Student: The target is a DUF3168 domain-containing protein from Burkholderiales.

Target sequence: MSMESDLSTLLKTVCPRTFPDVADIGTAPPFIAWQLLGGESLRALDNTALDKRNSYVQVSVYSLTRAESLAKIRAAEEAMCASHAFTCTPMGEPLATYEPDTKLYGAIQRFSIWAAR

Starting binder sequence: DLIKIAIRFYEKREKAEQQIEELKEKQGGHFGSGMSKEDIDRLFDLSRDWPSAAVNLNMVIAEIMQ

Co-folded model of the target and the binder:
């Protein structure tokens, strides 16, 4: 089972409308998008692969209210940090965003995840 | 004026994508641990901008189509 599959399943427990990269057209808020942003490439001293892989993951929650976007990104952090499928560490507090043209409230947070290769 | 708003988000998405590709080219075709702090910060900013524009574009397109 991949880290990506485990992450997707876990985030769907926070919000059933969860997508890699971008939500489908017509998806009603709230929804979650997650995105892989690379990660630390580490190898053993003999240049062999470690049994773990690091990934930087950005999680974005979009909602019609500020309160809901913050509640859901915080619930996502708690679920990810409590998961036994991988080791997740937040890389800072959520960034709150607002788009006046669509009245969409965003909450965006980055995480460092260590999981089995 | 939904079409005008959609065009604005489309252009933002395309600009962010172009800047990510330019940054990748500067790094030799991939992002890795040899990047400067400034380039890493820029990558994180652009990685936020692209999906934000894409999400808002999809919201406007859905409004136009209803």
């Amino acid at each position: 089972m991949s880290m990506e599959s485990d992450l997707s399943t876990l985030l769907k427990t926070v919000c059933p409308r969860t997508f890699p990269d971008v939500a489908d057209i017509g998806t009603a808020p709230p929804f979650i998008a997650w995105q892989l942003l690379g990660g630390e490439s580490l190898r053993a001293l003999d240049n062999t692969a470690l049994d773990k892989r690091n990934s930087y993951v950005q999680v974005s929650v979009y909602s019609l209210t500020r309160a809901e976007s913050l509640a859901k990104i915080r619930a996502a952090e708690e679920a990810m940090c409590a998961s036994h499928a991988f080791t997740c560490t937040p890389m800072g507090e959520p960034l709150a965003t607002y788009e006046p043209d669509t009245k969409l409230y965003g909450a965006i947070q980055r995480f460092s995840i260590w999981a089995a290769r | 004026d939904l079409i005008k708003i959609a065009i604005r988000f489309y252009e933002k998405r395309e600009k962010a994508e172009q800047q990510i590709e330019e940054l990748k080219e500067k790094q030799g075709g991939h992002f890795g641990s040899g990047m400067s702090k400034e380039d890493i910060d820029r990558l994180f900013d652009l990685s936020r901008d692209w999906p934000s524009a894409a999400v808002n574009l999809n919201m406007v397109i859905a409004e136009i189509m209803q």

All structures and effects discussed here are computed predictions, with no experimental testing behind them.

What does A54V, in the binder's second helix, do?

Tutor: Predicted affinity decreases sharply. Ala54 rests against the target's Val22, and with valine there is no reliably modelled complex. The spot may be too tight for a branched side chain. The starting design remains the template.

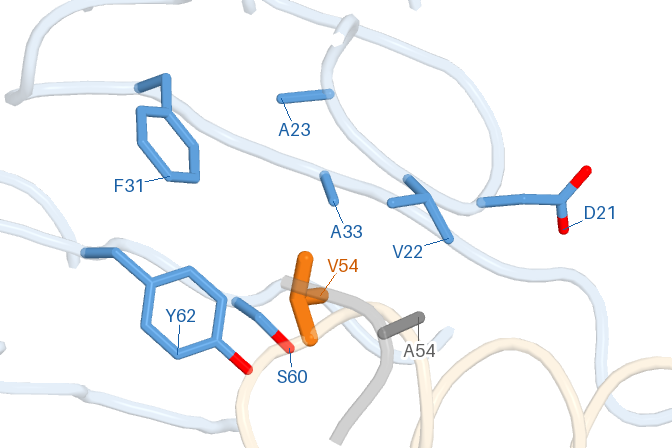
A54V overlaid on the template's pose near target Val22 and Phe31, with the old side chain gray, the new one orange and target residues blue. Here and below, any dashes link polar atoms that lie close in one sampled model; a bond that most other predictions lack is treated as absent in the text.

Student: What about S52I, in the same helix?

Tutor: It is predicted to be helpful. Ser52 only grazes target Tyr62, whereas isoleucine reaches target Ile108, and binder Val55 gains contact with target Leu104. A larger nonpolar side chain probably covers these strands better. This becomes the template.

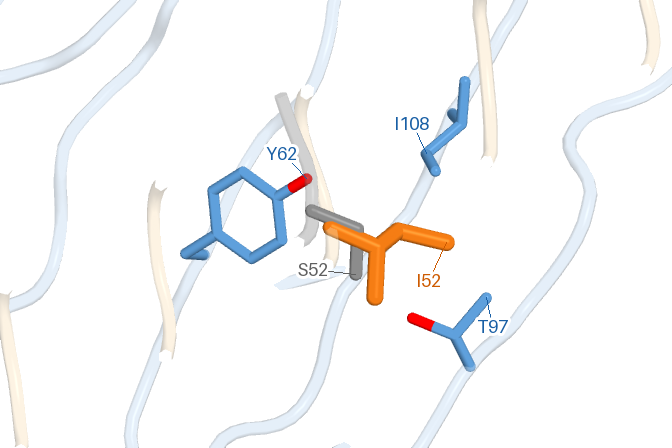
S52I beside target Tyr62, Thr97 and Ile108.

Student: And P51F, N56D and I61V together?

Tutor: They are predicted to be very harmful, leaving no dependable pose. In the template, Pro51 lightly touches the target's strands, Asn56 hydrogen-bonds to target Thr102 beside Glu99, and Ile61 meets target Ile25. Aspartate might repel that glutamate, but no single mutation can be blamed.

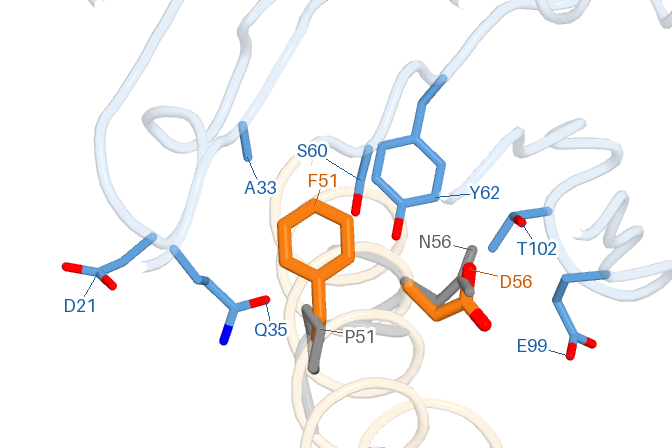
P51F and N56D overlaid on the template's pose near target Gln35, Tyr62, Glu99 and Thr102.

Student: How does a design with R8W, N58Y and A62M fare?

Tutor: Predicted affinity decreases greatly, and the binder's placement becomes uncertain. The mutations remove Arg8's salt bridge from the first helix to target Asp101, replace Asn58, which hydrogen-bonds to the backbone of target Ala23, and enlarge Ala62 beside target Ile25 and Gly26. Any of these could contribute.

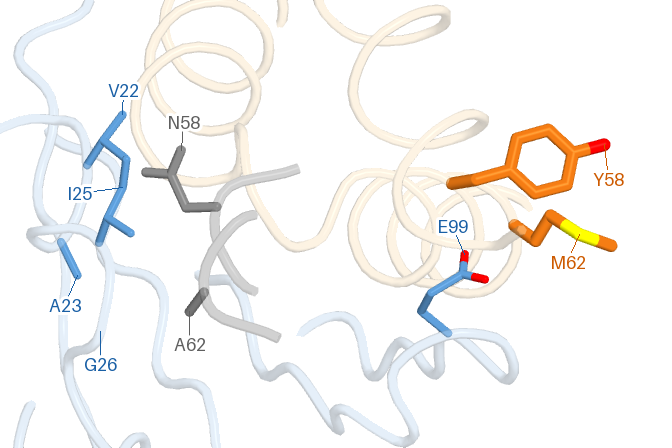
N58Y and A62M overlaid on the template's pose near target Ala23, Ile25 and Gly26.

Student: What happens with M59Y?

Tutor: Predicted affinity decreases. Met59 lies among target Pro29, Phe31, Thr102 and Leu104. Tyrosine loses the contact with target Phe31, and binder Val55 loses target Leu104. A flexible chain seems to fit here better than a rigid ring.

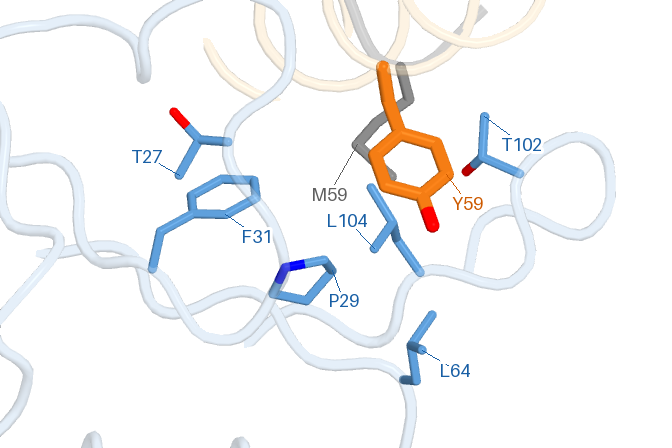
M59Y among target Pro29, Phe31, Thr102 and Leu104.

Student: And F44M, earlier in that helix?

Tutor: It is predicted to be harmless, with no real gain. Phe44 covers target Leu37, Tyr56, Met91 and Arg110. Methionine keeps only Arg110, including the hydrogen bond from the binder's backbone, and binder Ser33 loses its bond to the backbone of target Ser41. The contacts don't explain why this costs so little. Phe44 stays.

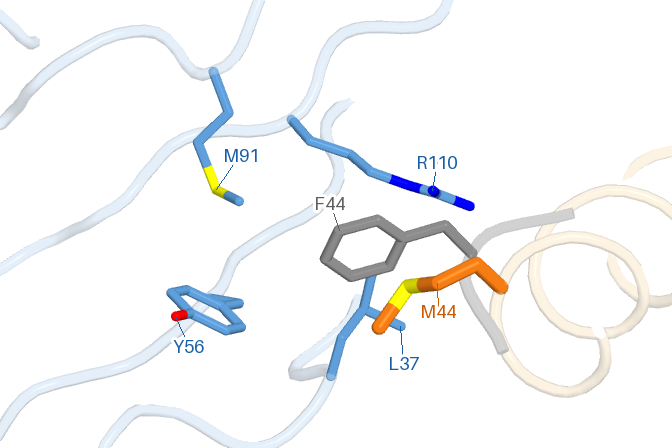
F44M beside target Leu37, Tyr56, Met91 and Arg110.

Student: What does N58L do alone?

Tutor: It brings a large decrease in predicted affinity, with no trustworthy pose. Asn58 touches target Ile25 and hydrogen-bonds to the backbone of target Ala23. Leucine is similar in size but cannot make that bond, which suggests that the amide helps anchor this target loop.

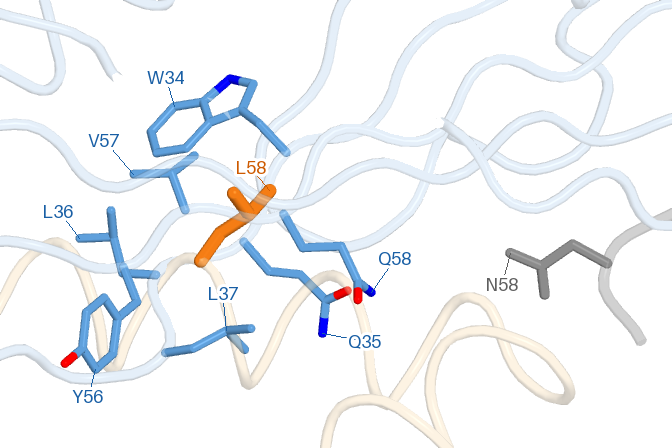
N58L overlaid on the template's pose, with target Gln35, Leu37 and Gln58 drawn.

Student: Suppose R8Y, F9H and A54M are combined?

Tutor: The combination is predicted to be strongly harmful, and no convincing complex emerges. It removes the salt bridge to target Asp101, changes the ring lying against target Glu99 and Asp101, and adds bulk near target Val22. Crowding at position 54 would agree with A54V, but the effects cannot be separated.

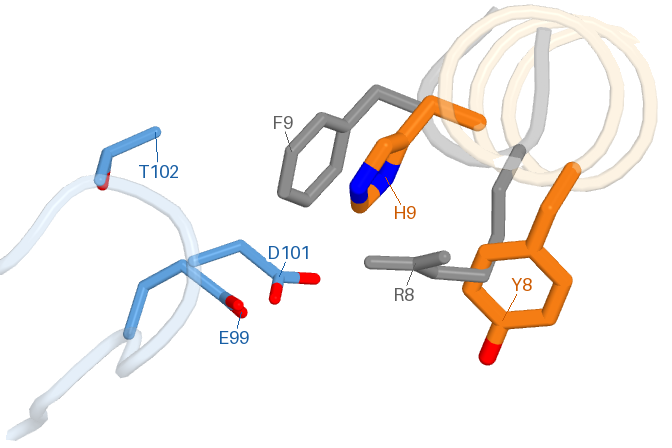
F9H and R8Y overlaid on the template's pose near target Glu99, Asp101 and Thr102.

Student: What about just F9L?

Tutor: That is predicted to be harmful. Phe9 lies against target Glu99 and Asp101, while leucine merely brushes Glu99. Binder Ile52 gains target Thr97, but binder Val55 and Met59 lose target Leu104 and Thr102, respectively. The broad ring may help seat this edge of the interface.

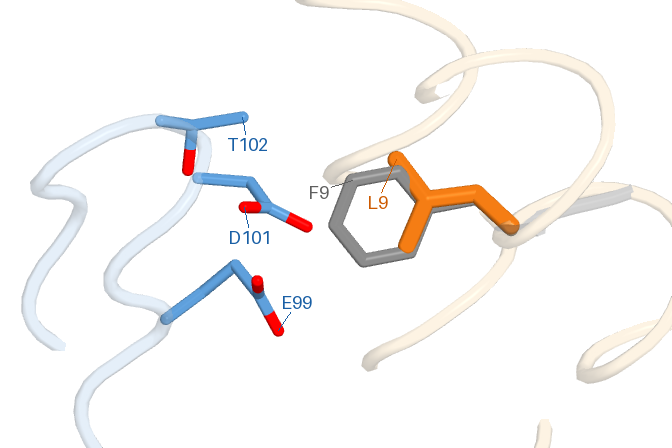
F9L beside target Glu99, Asp101 and Thr102.

Student: How do F44Y, D45E and N56D do together?

Tutor: Predicted affinity decreases steeply, and the pose is unresolved. In the template, Phe44 and, faintly, Asp45 touch target Arg110, while Asn56 sits against target Glu99 and Thr102. Both designs containing N56D fare badly, consistent with charge repulsion, though neither isolates it.

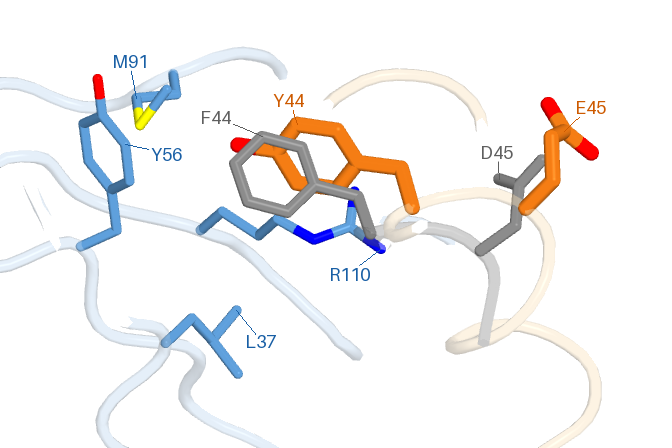
F44Y and D45E overlaid on the template's pose near target Tyr56, Met91 and Arg110.

Student: And S47T?

Tutor: Predicted affinity is essentially unchanged. Either residue touches target Leu37 and uses its backbone to hydrogen-bond to target Gln58, so the extra methyl group appears to add little. The template keeps serine.

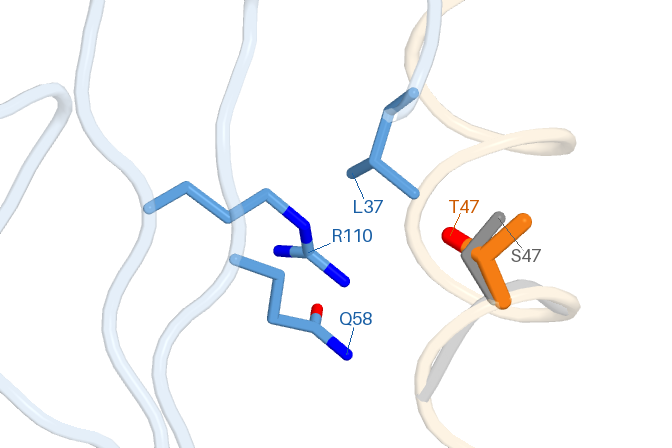
S47T beside target Leu37, Gln58 and Arg110.

Student: What comes of W50N?

Tutor: It is predicted to be very harmful, with no reliable placement of the binder. Trp50 only skims target Asp21 and Val22 in this template, so its contacts don't account for so large an effect.

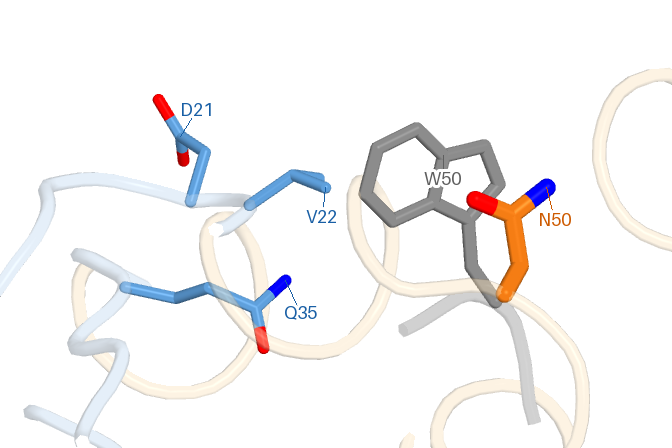
W50N overlaid on the template's pose near target Asp21, Val22 and Gln35.

Student: How about L43F?

Tutor: Predicted affinity increases. Leu43 hardly reaches target Leu37, but phenylalanine settles against it. The binder's own Phe31, in a loop, also gains target Tyr56, although binder Ser33 loses its hydrogen bond to target Ser41. Broader nonpolar coverage plausibly outweighs that loss. The template now carries S52I and L43F.

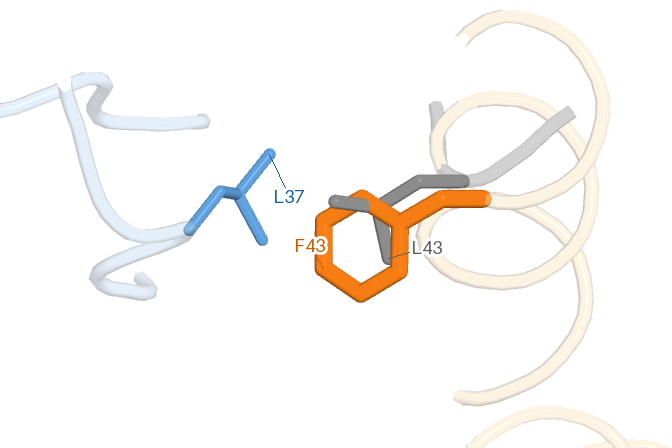
L43F beside target Leu37.

Student: What does F44Y do by itself?

Tutor: It is predicted to be harmless, leaving things about level. Like methionine, tyrosine keeps the contact and backbone hydrogen bond with target Arg110 but gives up target Leu37, Tyr56 and Met91. Binder Phe9 gains target Thr102. The backbone bond, shared by all three residues, may explain the tolerance. Phe44 is retained.

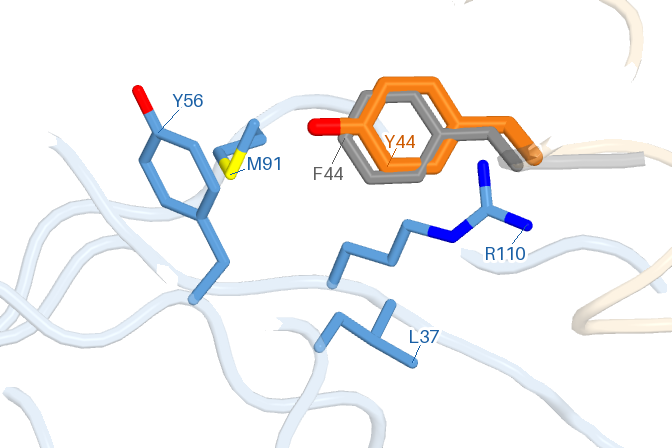
F44Y beside target Leu37, Tyr56, Met91 and Arg110.

Student: And F31S, in the binder's loop?

Tutor: Here predicted affinity decreases. Binder Phe31 leans on target Tyr56, whereas serine makes no lasting contact. Binder Phe43 also loses target Leu37, and binder Phe44 loses target Met91, so a bulky loop residue may support this nonpolar cluster.

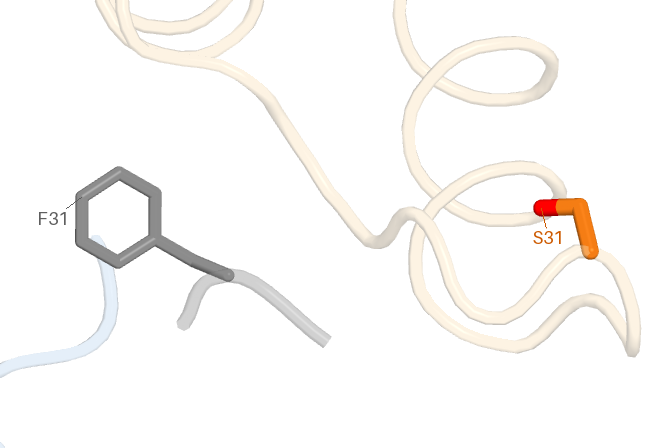
F31S, with the old binder laid onto the new pose.

Student: What about V55Y, back in the second helix?

Tutor: The decrease in predicted affinity is large, and no credible pose remains. Val55 nestles among target Phe31, Tyr62 and Leu104, where there is probably too little room for tyrosine.

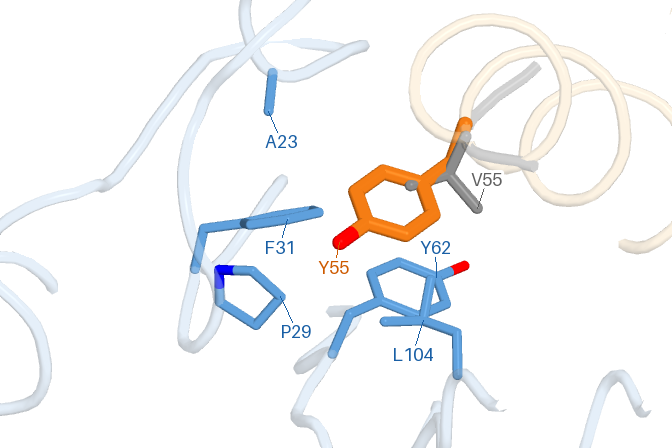
V55Y overlaid on the template's pose near target Phe31, Tyr62 and Leu104.

Student: How does the binder's loop take F31L?

Tutor: Predicted affinity stays about the same. Leucine preserves the contact with target Tyr56 that serine loses, suggesting that nonpolar bulk suffices. Binder Ser47 gains a hydrogen bond to target Arg110, while binder Arg48 loses target Ile108. The template is unchanged.

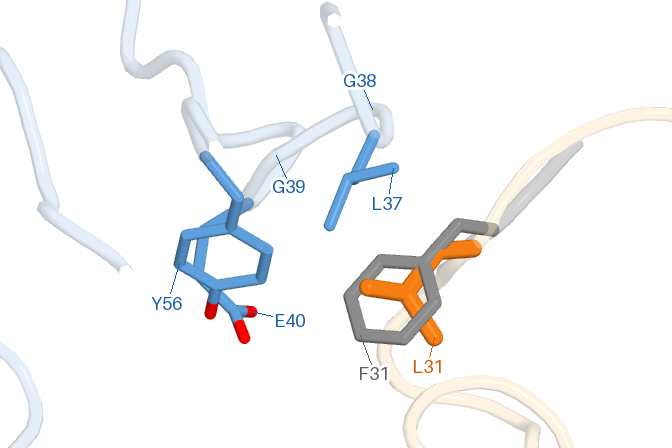
F31L near target Leu37, Gly38 and Tyr56.

Student: What happens with I5L, P51Q and V55T?

Tutor: Together they are predicted to be helpful. Pro51 simply rests on target Gln35; glutamine hydrogen-bonds to it and to the backbone of target Asp21, and also touches target Ser60 and Tyr62. Leu5 keeps isoleucine's contact with target Asp101, and Thr55 keeps target Phe31 and Tyr62 but loses Leu104.

Elsewhere, binder Phe9 trades target Asp101 for Thr102, binder Ser47 loses its bond to target Gln58, and binder Trp50 loses target Val22. Glutamine's pairing with polar groups is a plausible source of the gain, but no design isolates it. All three mutations enter the template.

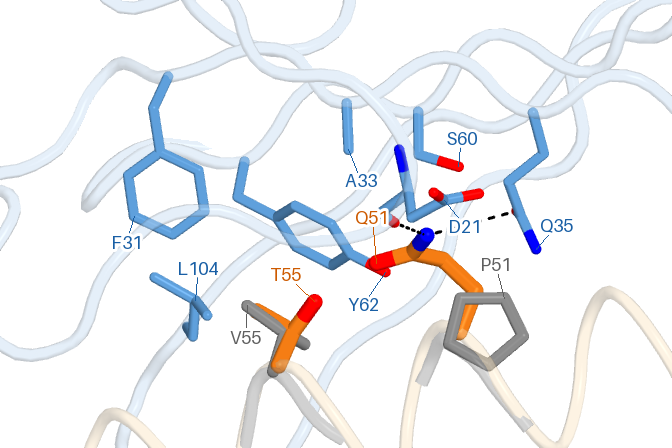
P51Q and V55T among target Asp21, Phe31, Gln35, Ser60 and Tyr62.

Student: And F31L on this template?

Tutor: It is again predicted to be harmless, with no clear benefit, and is not adopted. Binder Phe31 now touches target Leu37, Gly38 and Tyr56, while leucine holds no steady contact. Direct contact therefore doesn't explain the tolerance; leucine might instead support the binder's own cluster.

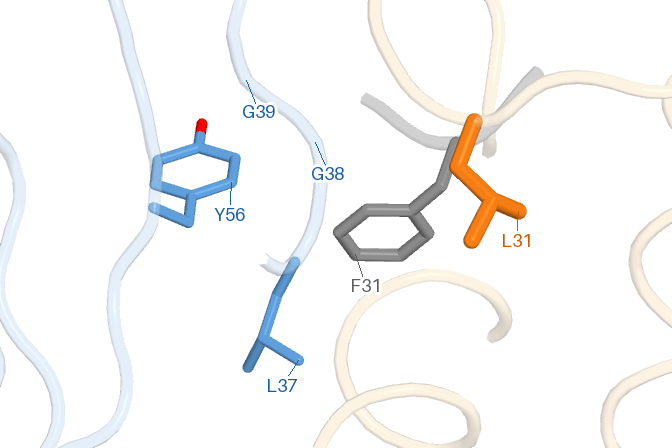
F31L near target Leu37, Gly38, Gly39 and Tyr56.

Student: Which design is best overall?

Tutor: The one carrying I5L, L43F, P51Q, S52I and V55T. Its predicted affinity is far above the starting design's, and its interface is modelled with confidence.

Final sequence: DLIKLAIRFYEKREKAEQQIEELKEKQGGHFGSGMSKEDIDRFFDLSRDWQIAATNLNMVIAEIMQ

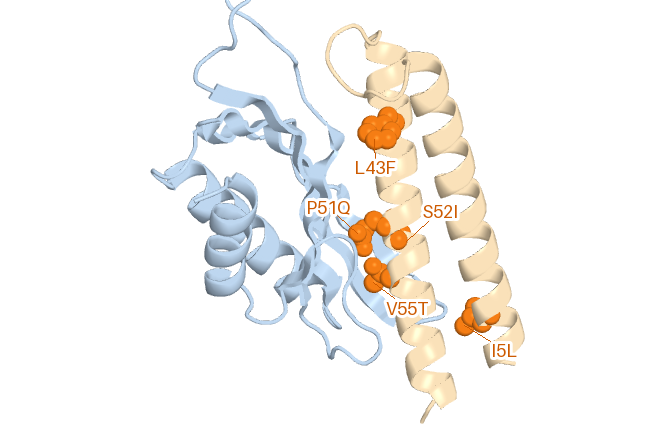
The final complex, with the target pale blue, the binder pale orange and side chains that differ from the start as orange spheres.

Student: So what does this target want from a binder?

Tutor: The predictions favor a helix laid across the target's strands, with nonpolar side chains such as Phe43 on target Leu37 and Ile52 on target Thr97 and Ile108. Binder position 31 suits phenylalanine or leucine, while 44 accepts phenylalanine, methionine or tyrosine, and 47 serine or threonine.

They also favor amides where the target offers hydrogen bonds: Asn58 at the backbone of target Ala23 and, on evidence from combined mutations only, Gln51 at target Asp21 and Gln35 and Asn56 at target Thr102. The binder does best with alanine at 54, compact valine or threonine at 55, flexible Met59 and aromatic Phe9 and Trp50. Its Arg8 pairs with target Asp101, though it is never changed alone.

The predictions argue against added bulk at binder positions 54 and 55, leucine at 9 or 58, tyrosine at 59, small polar residues at 31 or 50 and, less certainly, a negative charge at 56.